# Mutating a minibinder against a deazaflavin-dependent oxidoreductase

The target was a deazaflavin-dependent oxidoreductase of the nitroreductase family, from Nocardioides.

Target sequence: MALEGEYEPSPEQWVRDQVEEFESSNGQRGNILRGNPEWPIVVITSRGAKSGKLRKNPVMRVEKDGKYVAIASLGGAPKNPTWYYNFVANPEVDLQDGAEKHTYVARRLEGDERTEWWDYAVATWATYGEYQQKTDREIPVFLLERV

Starting binder sequence: SRQERLLKSLRKAAEELVEEYGNDEEIKIKIVVEADEGIVTAKVFPSKEPQPDPEFPGPNSYVYALDIDDLSDEEVVRIVREEMKKMILKVKAQ

Here is the predicted structure of the unmutated complex.
């Protein structure tokens, strides 16, 4: 059951362009980073923590057994990305992977469960490990489970 | 709006910082400042990257984010300006 509400495009040109290409093609374009099929992308729709409006963010596709994780890396910045706060305030999100769009509930992982999924994410995209080296913040991992 | 006024001030600060610290080198600096949901984000990239990719910045790029709700406009500008300066210097040192 898709999230409803007013959509507010990202202030970031790259995000707007990526989302438009992804959605206009039903996930058949804009679904890989920089033309590299080893770096697949999904689009997550969340509700803004303060505005209540729908926001869309492309993230790296990290999936196992129908579950996804979203990695709040923000390139290794010392603070979390904006969508981290959206997930905390409004954990019901939509995720589109290619042509498949479903609703998930986001839960921040801790302990051994976080470590397992983090290692899996790094195995999927090694750059996450480089981001962690840039910051003292333990990069949050959200597990997305189908509603 | 508060975010629009802060962005104007911060973008001016970014231009001044690039002029003072980022010019006269082989590598040009690009700074992007945005505000959304009460968070200011500043991203500093070497201009040789094909385009800024704020969701997937490369290893030679730096990002800082600040929640502004409990800070004065003066505090936000001071903090973010100082962080942009640090990031410029890190990019140049690579």

All structures and binding outcomes below were predicted from computed models of the interface, not measured.

1. The binder mutations F56R and P59D were predicted to impair binding severely, and the variant could not be placed reliably on the target. In the starting design, loop residue F56 lay against the target's L33, I41, P58, V59, M60 and W125, while the backbone of P59 hydrogen-bonded to target K134. Arginine probably suited that hydrophobic patch poorly, and aspartate may have loosened the loop. The starting design remained the incumbent, the best design so far.

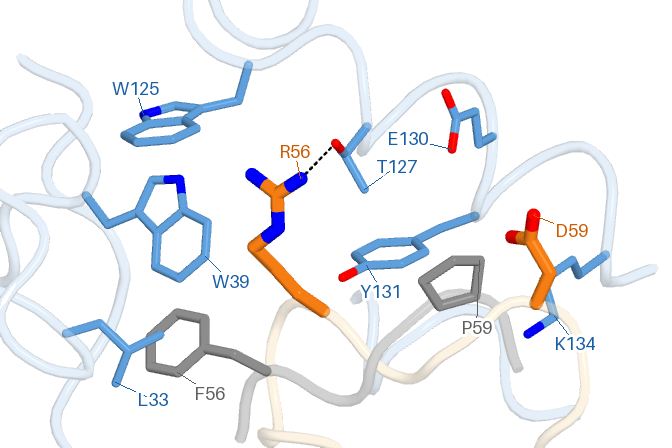
F56R and P59D near target L33, W125, Y131 and K134, with old side chains in gray, new ones in orange and target residues in blue. Dashes in these pictures mark polar contacts in a single prediction; the description keeps to bonds found in a majority of the models.

2. V63Y with D69W was strongly disfavored by the calculation. V63, on the binder's third strand, had rested against target L74 and A77, and loop residue D69 had formed a salt bridge with target K50. Tyrosine may have been too bulky, and tryptophan could not supply the charge. No dependable model of the complex emerged, and both mutations were dropped.

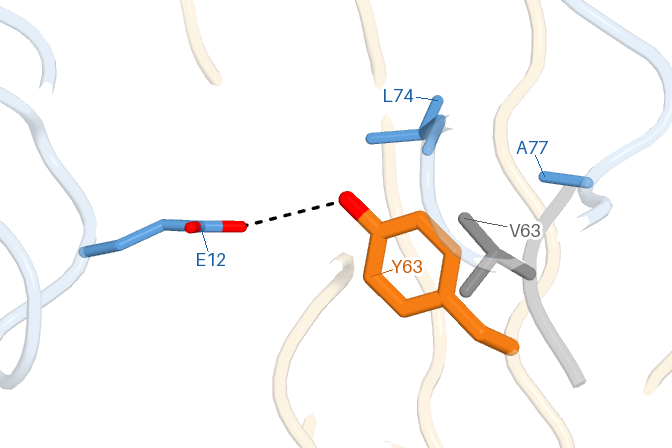
V63Y beside target E12, L74 and A77.

3. The loop mutation P52T was predicted to improve binding. Proline had only grazed target W14, and threonine grazed both W14 and R34. Elsewhere, binder E37 lost its packing on target R55 and a hydrogen bond to the backbone of target K50, and approached the like-charged target E8. These contacts did not explain the gain, though removing proline may have let the loop settle differently. This variant became the incumbent.

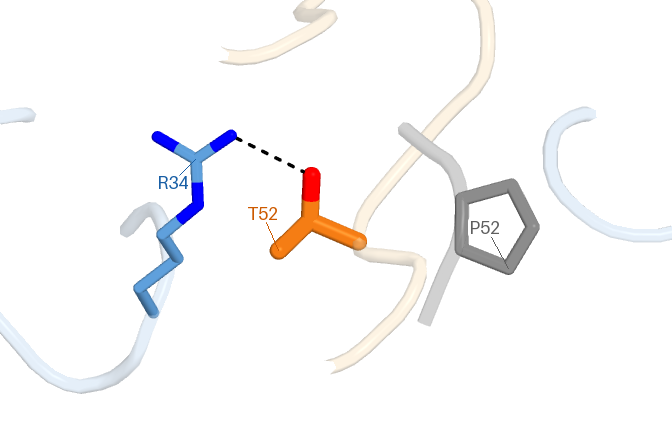
P52T near target R34, with the old binder superimposed on the new pose.

4. With T52I and E55D, the binder was predicted to bind much more weakly. I52 kept only a light touch on target W14. E55 had packed against target V15, despite lying near the like-charged E12, whereas the shorter aspartate merely brushed target P58, G75 and W83. Binder Y62 also lost its packing on target K134. Reduced packing was a plausible cause, and the incumbent was retained.

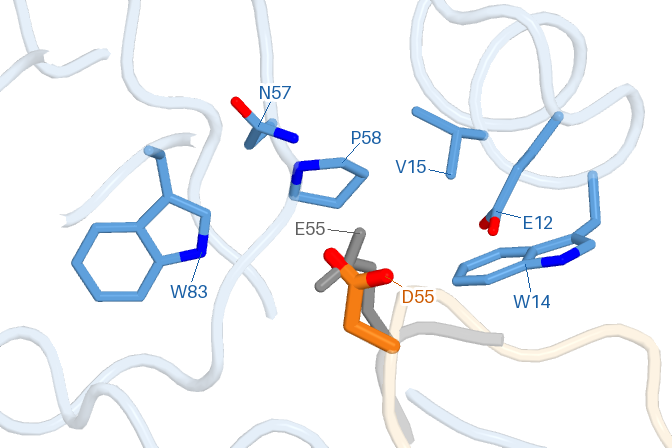
E55D among target E12, W14, V15, P58 and W83.

5. D53S, in the same loop, was predicted to be harmful. Aspartate had skimmed target W14 and Q18, and serine skimmed W14 and V15. The larger changes lay elsewhere: binder E55 moved from target V15 to W83, Y62 came away from target K134, and E37 traded a hydrogen bond with target K50 for one with S51. The cost may have come from this rearrangement. Serine was not adopted here.

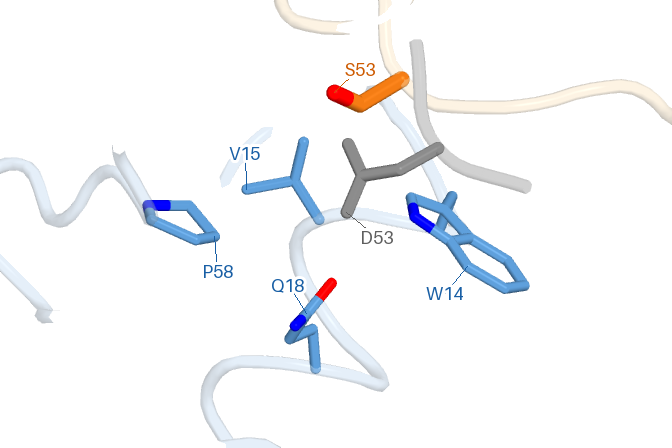
D53S near target W14, V15, Q18 and P58.

6. The combination K30Y, K43P, S61V and V63I was predicted to be very harmful, leaving no trustworthy pose. Binder K30 had made no steady contact, but K43 had paired with target E12, the S61 backbone had bonded to target K134, and V63 had packed on target L74 and A77. Proline removed a positive charge and could have disrupted the second strand, although no single mutation could be blamed. All were discarded.

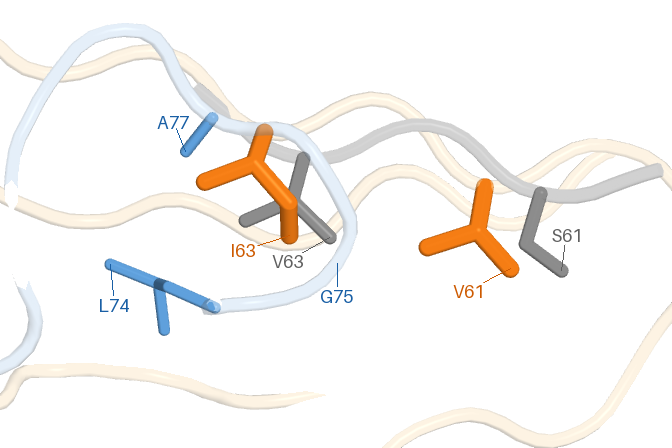
V63I and S61V near target L74, G75 and A77, with the variant superimposed on the earlier design's pose.

7. A variant carrying K43R and L66Q was predicted to bind more weakly. Arginine preserved the salt bridge to target E12, and glutamine, like leucine, scarcely reached target K79. However, binder P59 lost its backbone hydrogen bond to target K134, and E55 shifted from target V15 to W83. These indirect changes may have outweighed the new hydrogen bonds from binder E37 to the target backbone. The incumbent stood.

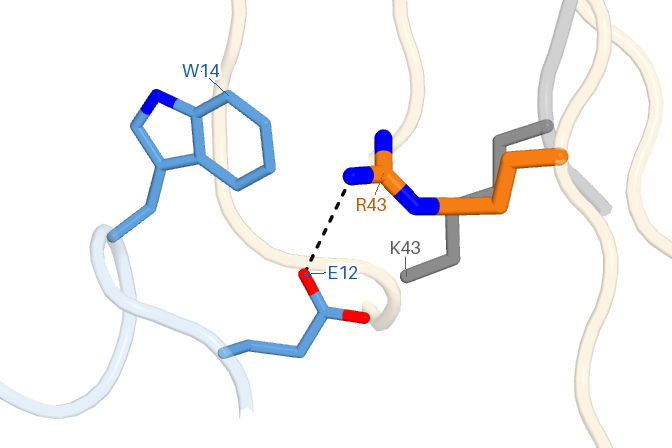
K43R beside target E12 and W14.

8. Together, I39R, P54M, F56H and Y62W were favored by the calculation. On the second strand, R39 kept isoleucine's packing on target T82, gave up Y85 and hydrogen-bonded to the backbone of target N80. M54 left target W14 but still packed on E12 and gained a backbone hydrogen bond to it, plausibly using the amide hydrogen that proline lacks. H56 lost contact with target I41 and M60 but held L33, V59, W125 and the backbone bond to R34. W62 packed on target K134, as tyrosine had. The added hydrogen bonds may have helped, but individual effects could not be separated. All four mutations entered the incumbent.

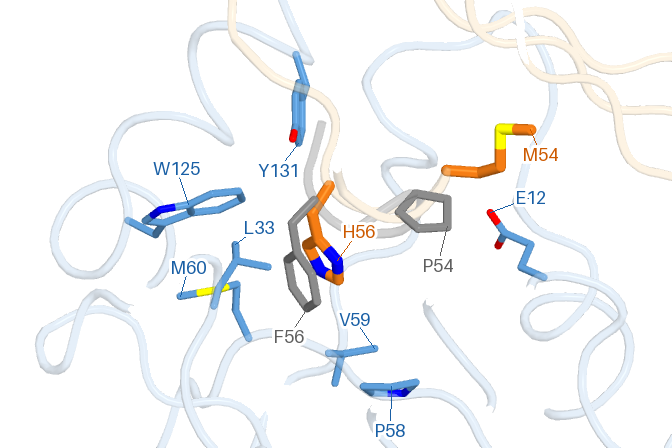
F56H and P54M with target E12, L33, V59, M60 and W125.

9. The loop mutations E37A, M54N, P57M and P59E were predicted to weaken binding greatly, and the binder's position became uncertain. E37 had formed a salt bridge with target R55, M54 had packed on target E12, and P57 had lain against target G75 and Y131, hydrogen-bonding to the latter through its backbone. Replacing both prolines may have relaxed the loop that met target Y131 and K134. None was kept.

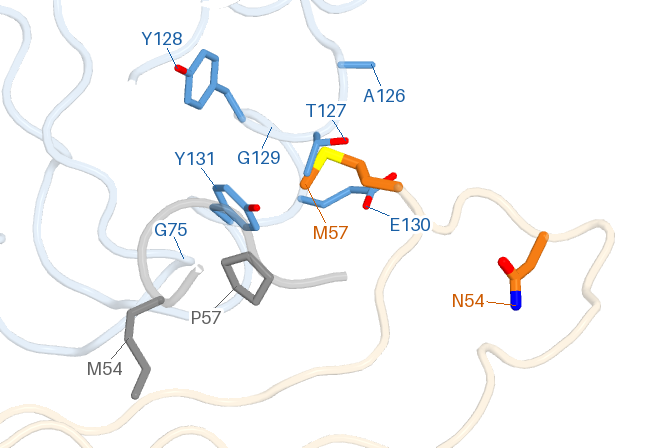
P57M and M54N near target G75, Y128 and Y131, with the variant overlaid on the earlier design's pose.

10. The calculation heavily disfavored E34Q, Q51L, P59I and D69Q as a set, and found no convincing pose. In the incumbent, E34 packed on target E12, Q51 on target W14, and D69 paired with target K50. Glutamine at 69 removed the charge for that pairing, and isoleucine at 59 removed a backbone restraint. Either could have mattered, and the incumbent was unchanged.

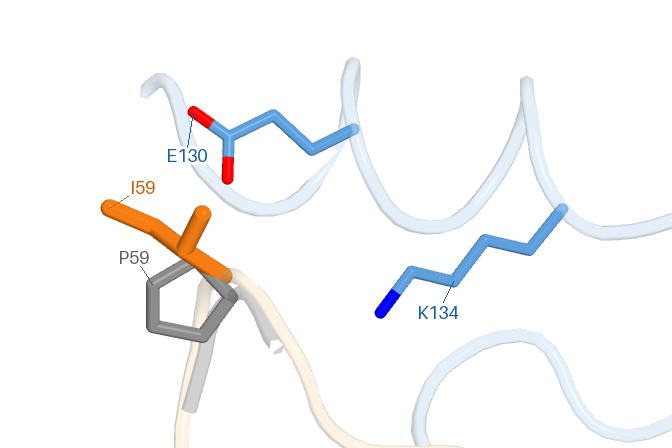
P59I near target E130 and K134, with the variant laid over the earlier design's pose.

11. P59S alone was predicted to impair binding drastically, with no reliable placement of the binder. Proline's hydrogen bond to target K134 used the backbone carbonyl, which serine also has. The likelier loss was therefore the ring, which restricts the backbone and may have held that carbonyl in position. Proline was retained, and its replacement could have been enough to explain variants 1, 9 and 10.

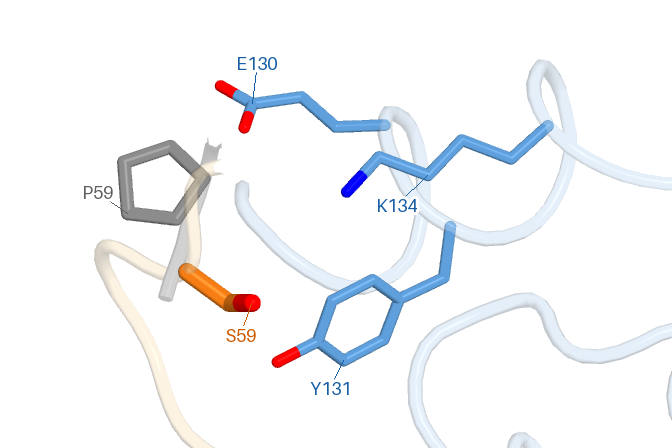
P59S beside target E130, Y131 and K134.

12. A variant combining E19K and D53S was predicted to bind more tightly. Position 19, in the binder's first helix, made no steady contact with either side chain. D53 had only brushed target E12, V15 and P58, whereas S53 packed on target W14, and binder Q51 exchanged its packing on W14 for a backbone hydrogen bond. Because D53S alone had been disfavored in variant 5, the difference could have reflected E19K, the mutations acquired in variant 8, or both. This became the incumbent.

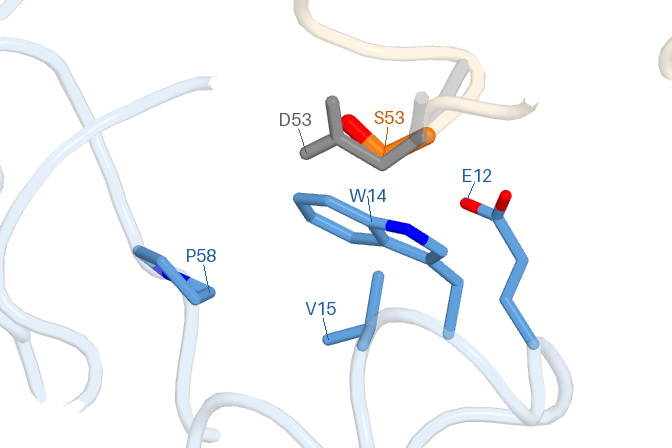
D53S near target E12, W14, V15 and P58.

13. D36G, G38E, Q51F and A65M together were predicted to bind far more weakly. G36 removed a charge near target E8, and E38, like glycine, hardly touched target K50. F51 packed on target W14 in place of the backbone hydrogen bond, and M65 extended alanine's contact with target K79 to L74 and A77. Meanwhile, binder E37 lost its bonds to target K50 and R55, and R39 left target T82. Moving a glycine from 38 to 36 may have reshaped that turn, and the extra packing did not compensate. The variant was set aside.

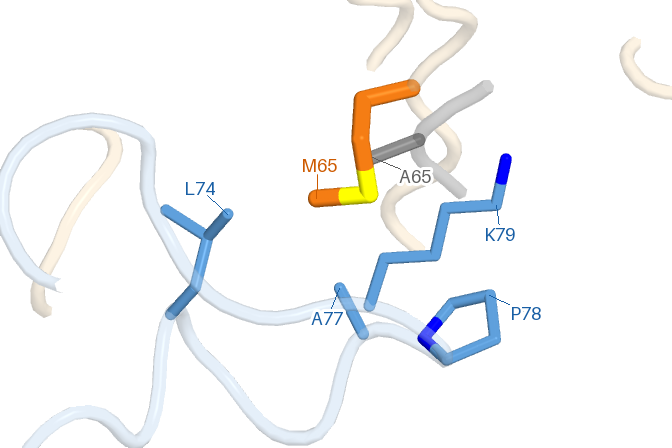
A65M with target L74, A77, P78 and K79.

14. G38A, M54K, P59F and D69S were jointly predicted to be highly harmful, and gave no credible pose. Binder G38 had lain at the edge of target K50, M54 against target E12, and D69 in a salt bridge with K50. Serine could not keep that bridge, but the loss of P59 offered a sufficient explanation, so little could be learned about the other positions. The incumbent stayed.

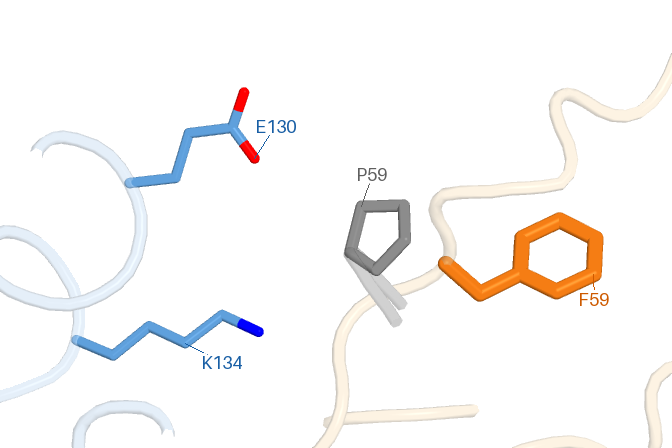
P59F near target E130 and K134, with the variant superimposed on the earlier design's pose.

15. With K30Q, E34L, E37Q and E55L, the calculation pointed to much weaker binding and settled on no firm pose. Binder K30 had no steady partner, E34 packed on target P11, E37 paired with target R55, and E55 both packed on and hydrogen-bonded to target W83. Leucine's side chain could not make such a hydrogen bond, and removing three acidic groups also changed the binder's net charge. The cause was unresolved, and the mutations were dropped.

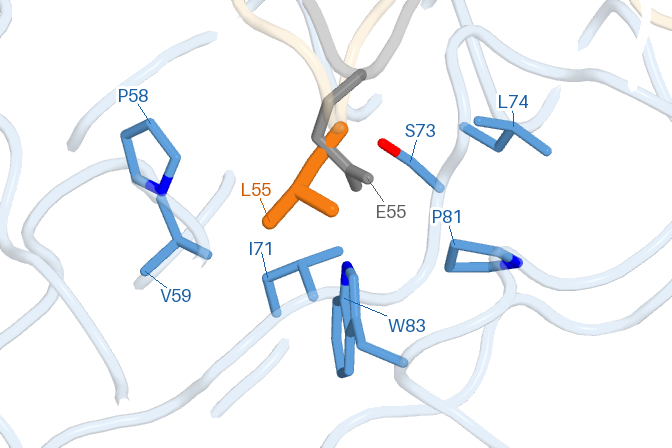
E55L among target P58, V59, L74, P81 and W83.

16. The charge reversal E37K was predicted to be harmless, with no clear gain. Glutamate had formed a salt bridge with target R55 and a backbone hydrogen bond with target K50. Lysine lost these and sat near the like-charged R55, but paired with target E8. With both charges nearby, one salt bridge apparently substituted for another. The incumbent kept E37.

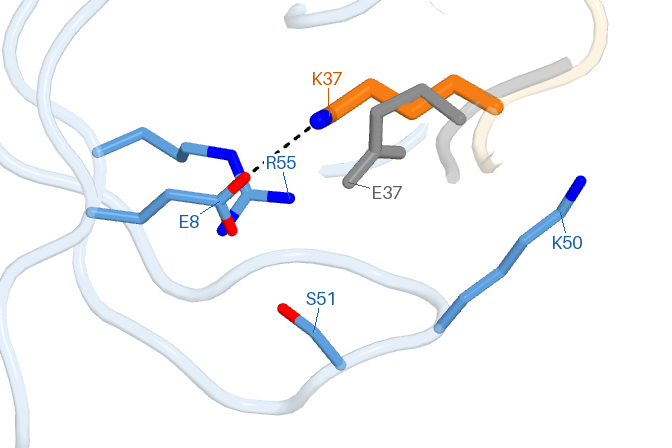
E37K with target E8, K50, S51 and R55.

17. V32A with Q51E was predicted to leave binding about the same. Alanine, on the first strand, lost valine's packing on target P11, while E51 preserved the backbone hydrogen bond to target W14. Binder E34 gained packing on target E12, and E37 lost its bonds to target K50 and R55, again suggesting that these were dispensable. Neither mutation was carried forward.

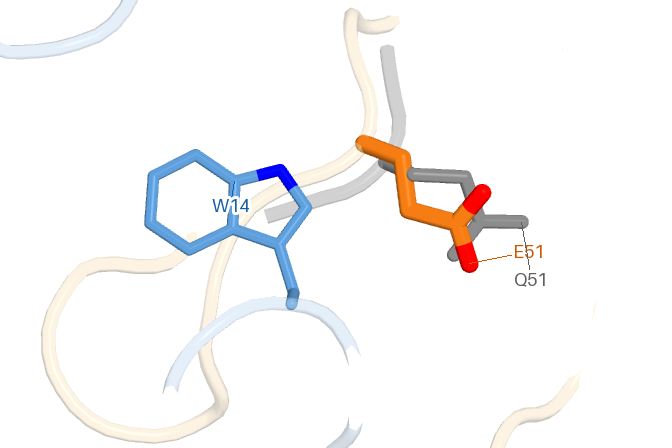
Q51E beside target W14.

The best design overall was variant 12, which carried E19K, I39R, P52T, D53S, P54M, F56H and Y62W. It had a confidently modeled interface and was predicted to bind much more tightly than the starting design.

Final binder sequence: SRQERLLKSLRKAAEELVKEYGNDEEIKIKIVVEADEGRVTAKVFPSKEPQTSMEHPGPNSWVYALDIDDLSDEEVVRIVREEMKKMILKVKAQ

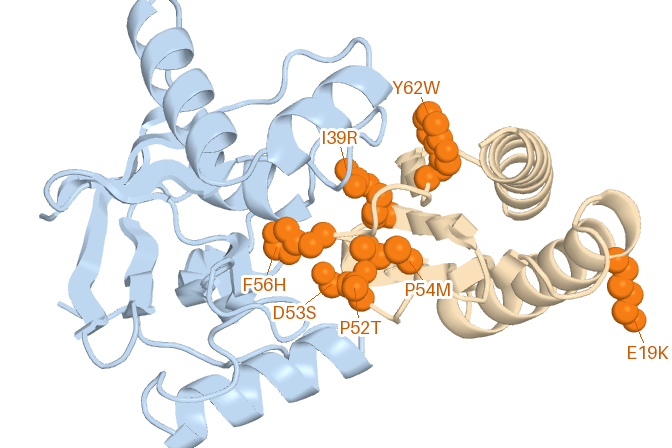
The final complex, with the target in pale blue, the binder in pale orange and side chains that differ from the start as orange spheres.

The predictions favored an interface carried by the binder loop from 51 to 61 and the strand after it. Proline at 59, facing target K134, was the clearest requirement. Beside it, P57 met target Y131, and an aromatic ring at 56, phenylalanine or histidine, covered target L33, V59 and W125. Threonine was favored over proline at 52. Serine at 53 against target W14, methionine at 54 against E12, arginine at 39 near N80 and tryptophan at 62 against K134 were supported only in combinations. The favored designs also kept glutamate at 55, valine at 63 near target A77, and aspartate at 69 opposite target K50, although none was tested alone.

Position 37 tolerated either charge, and alanine at 32 with glutamate at 51 was acceptable. The calculations argued most firmly against replacing P59. More tentatively, they argued against arginine in the hydrophobic patch at 56, proline in the second strand, larger side chains at 63, and changes that pulled the binder away from target K134.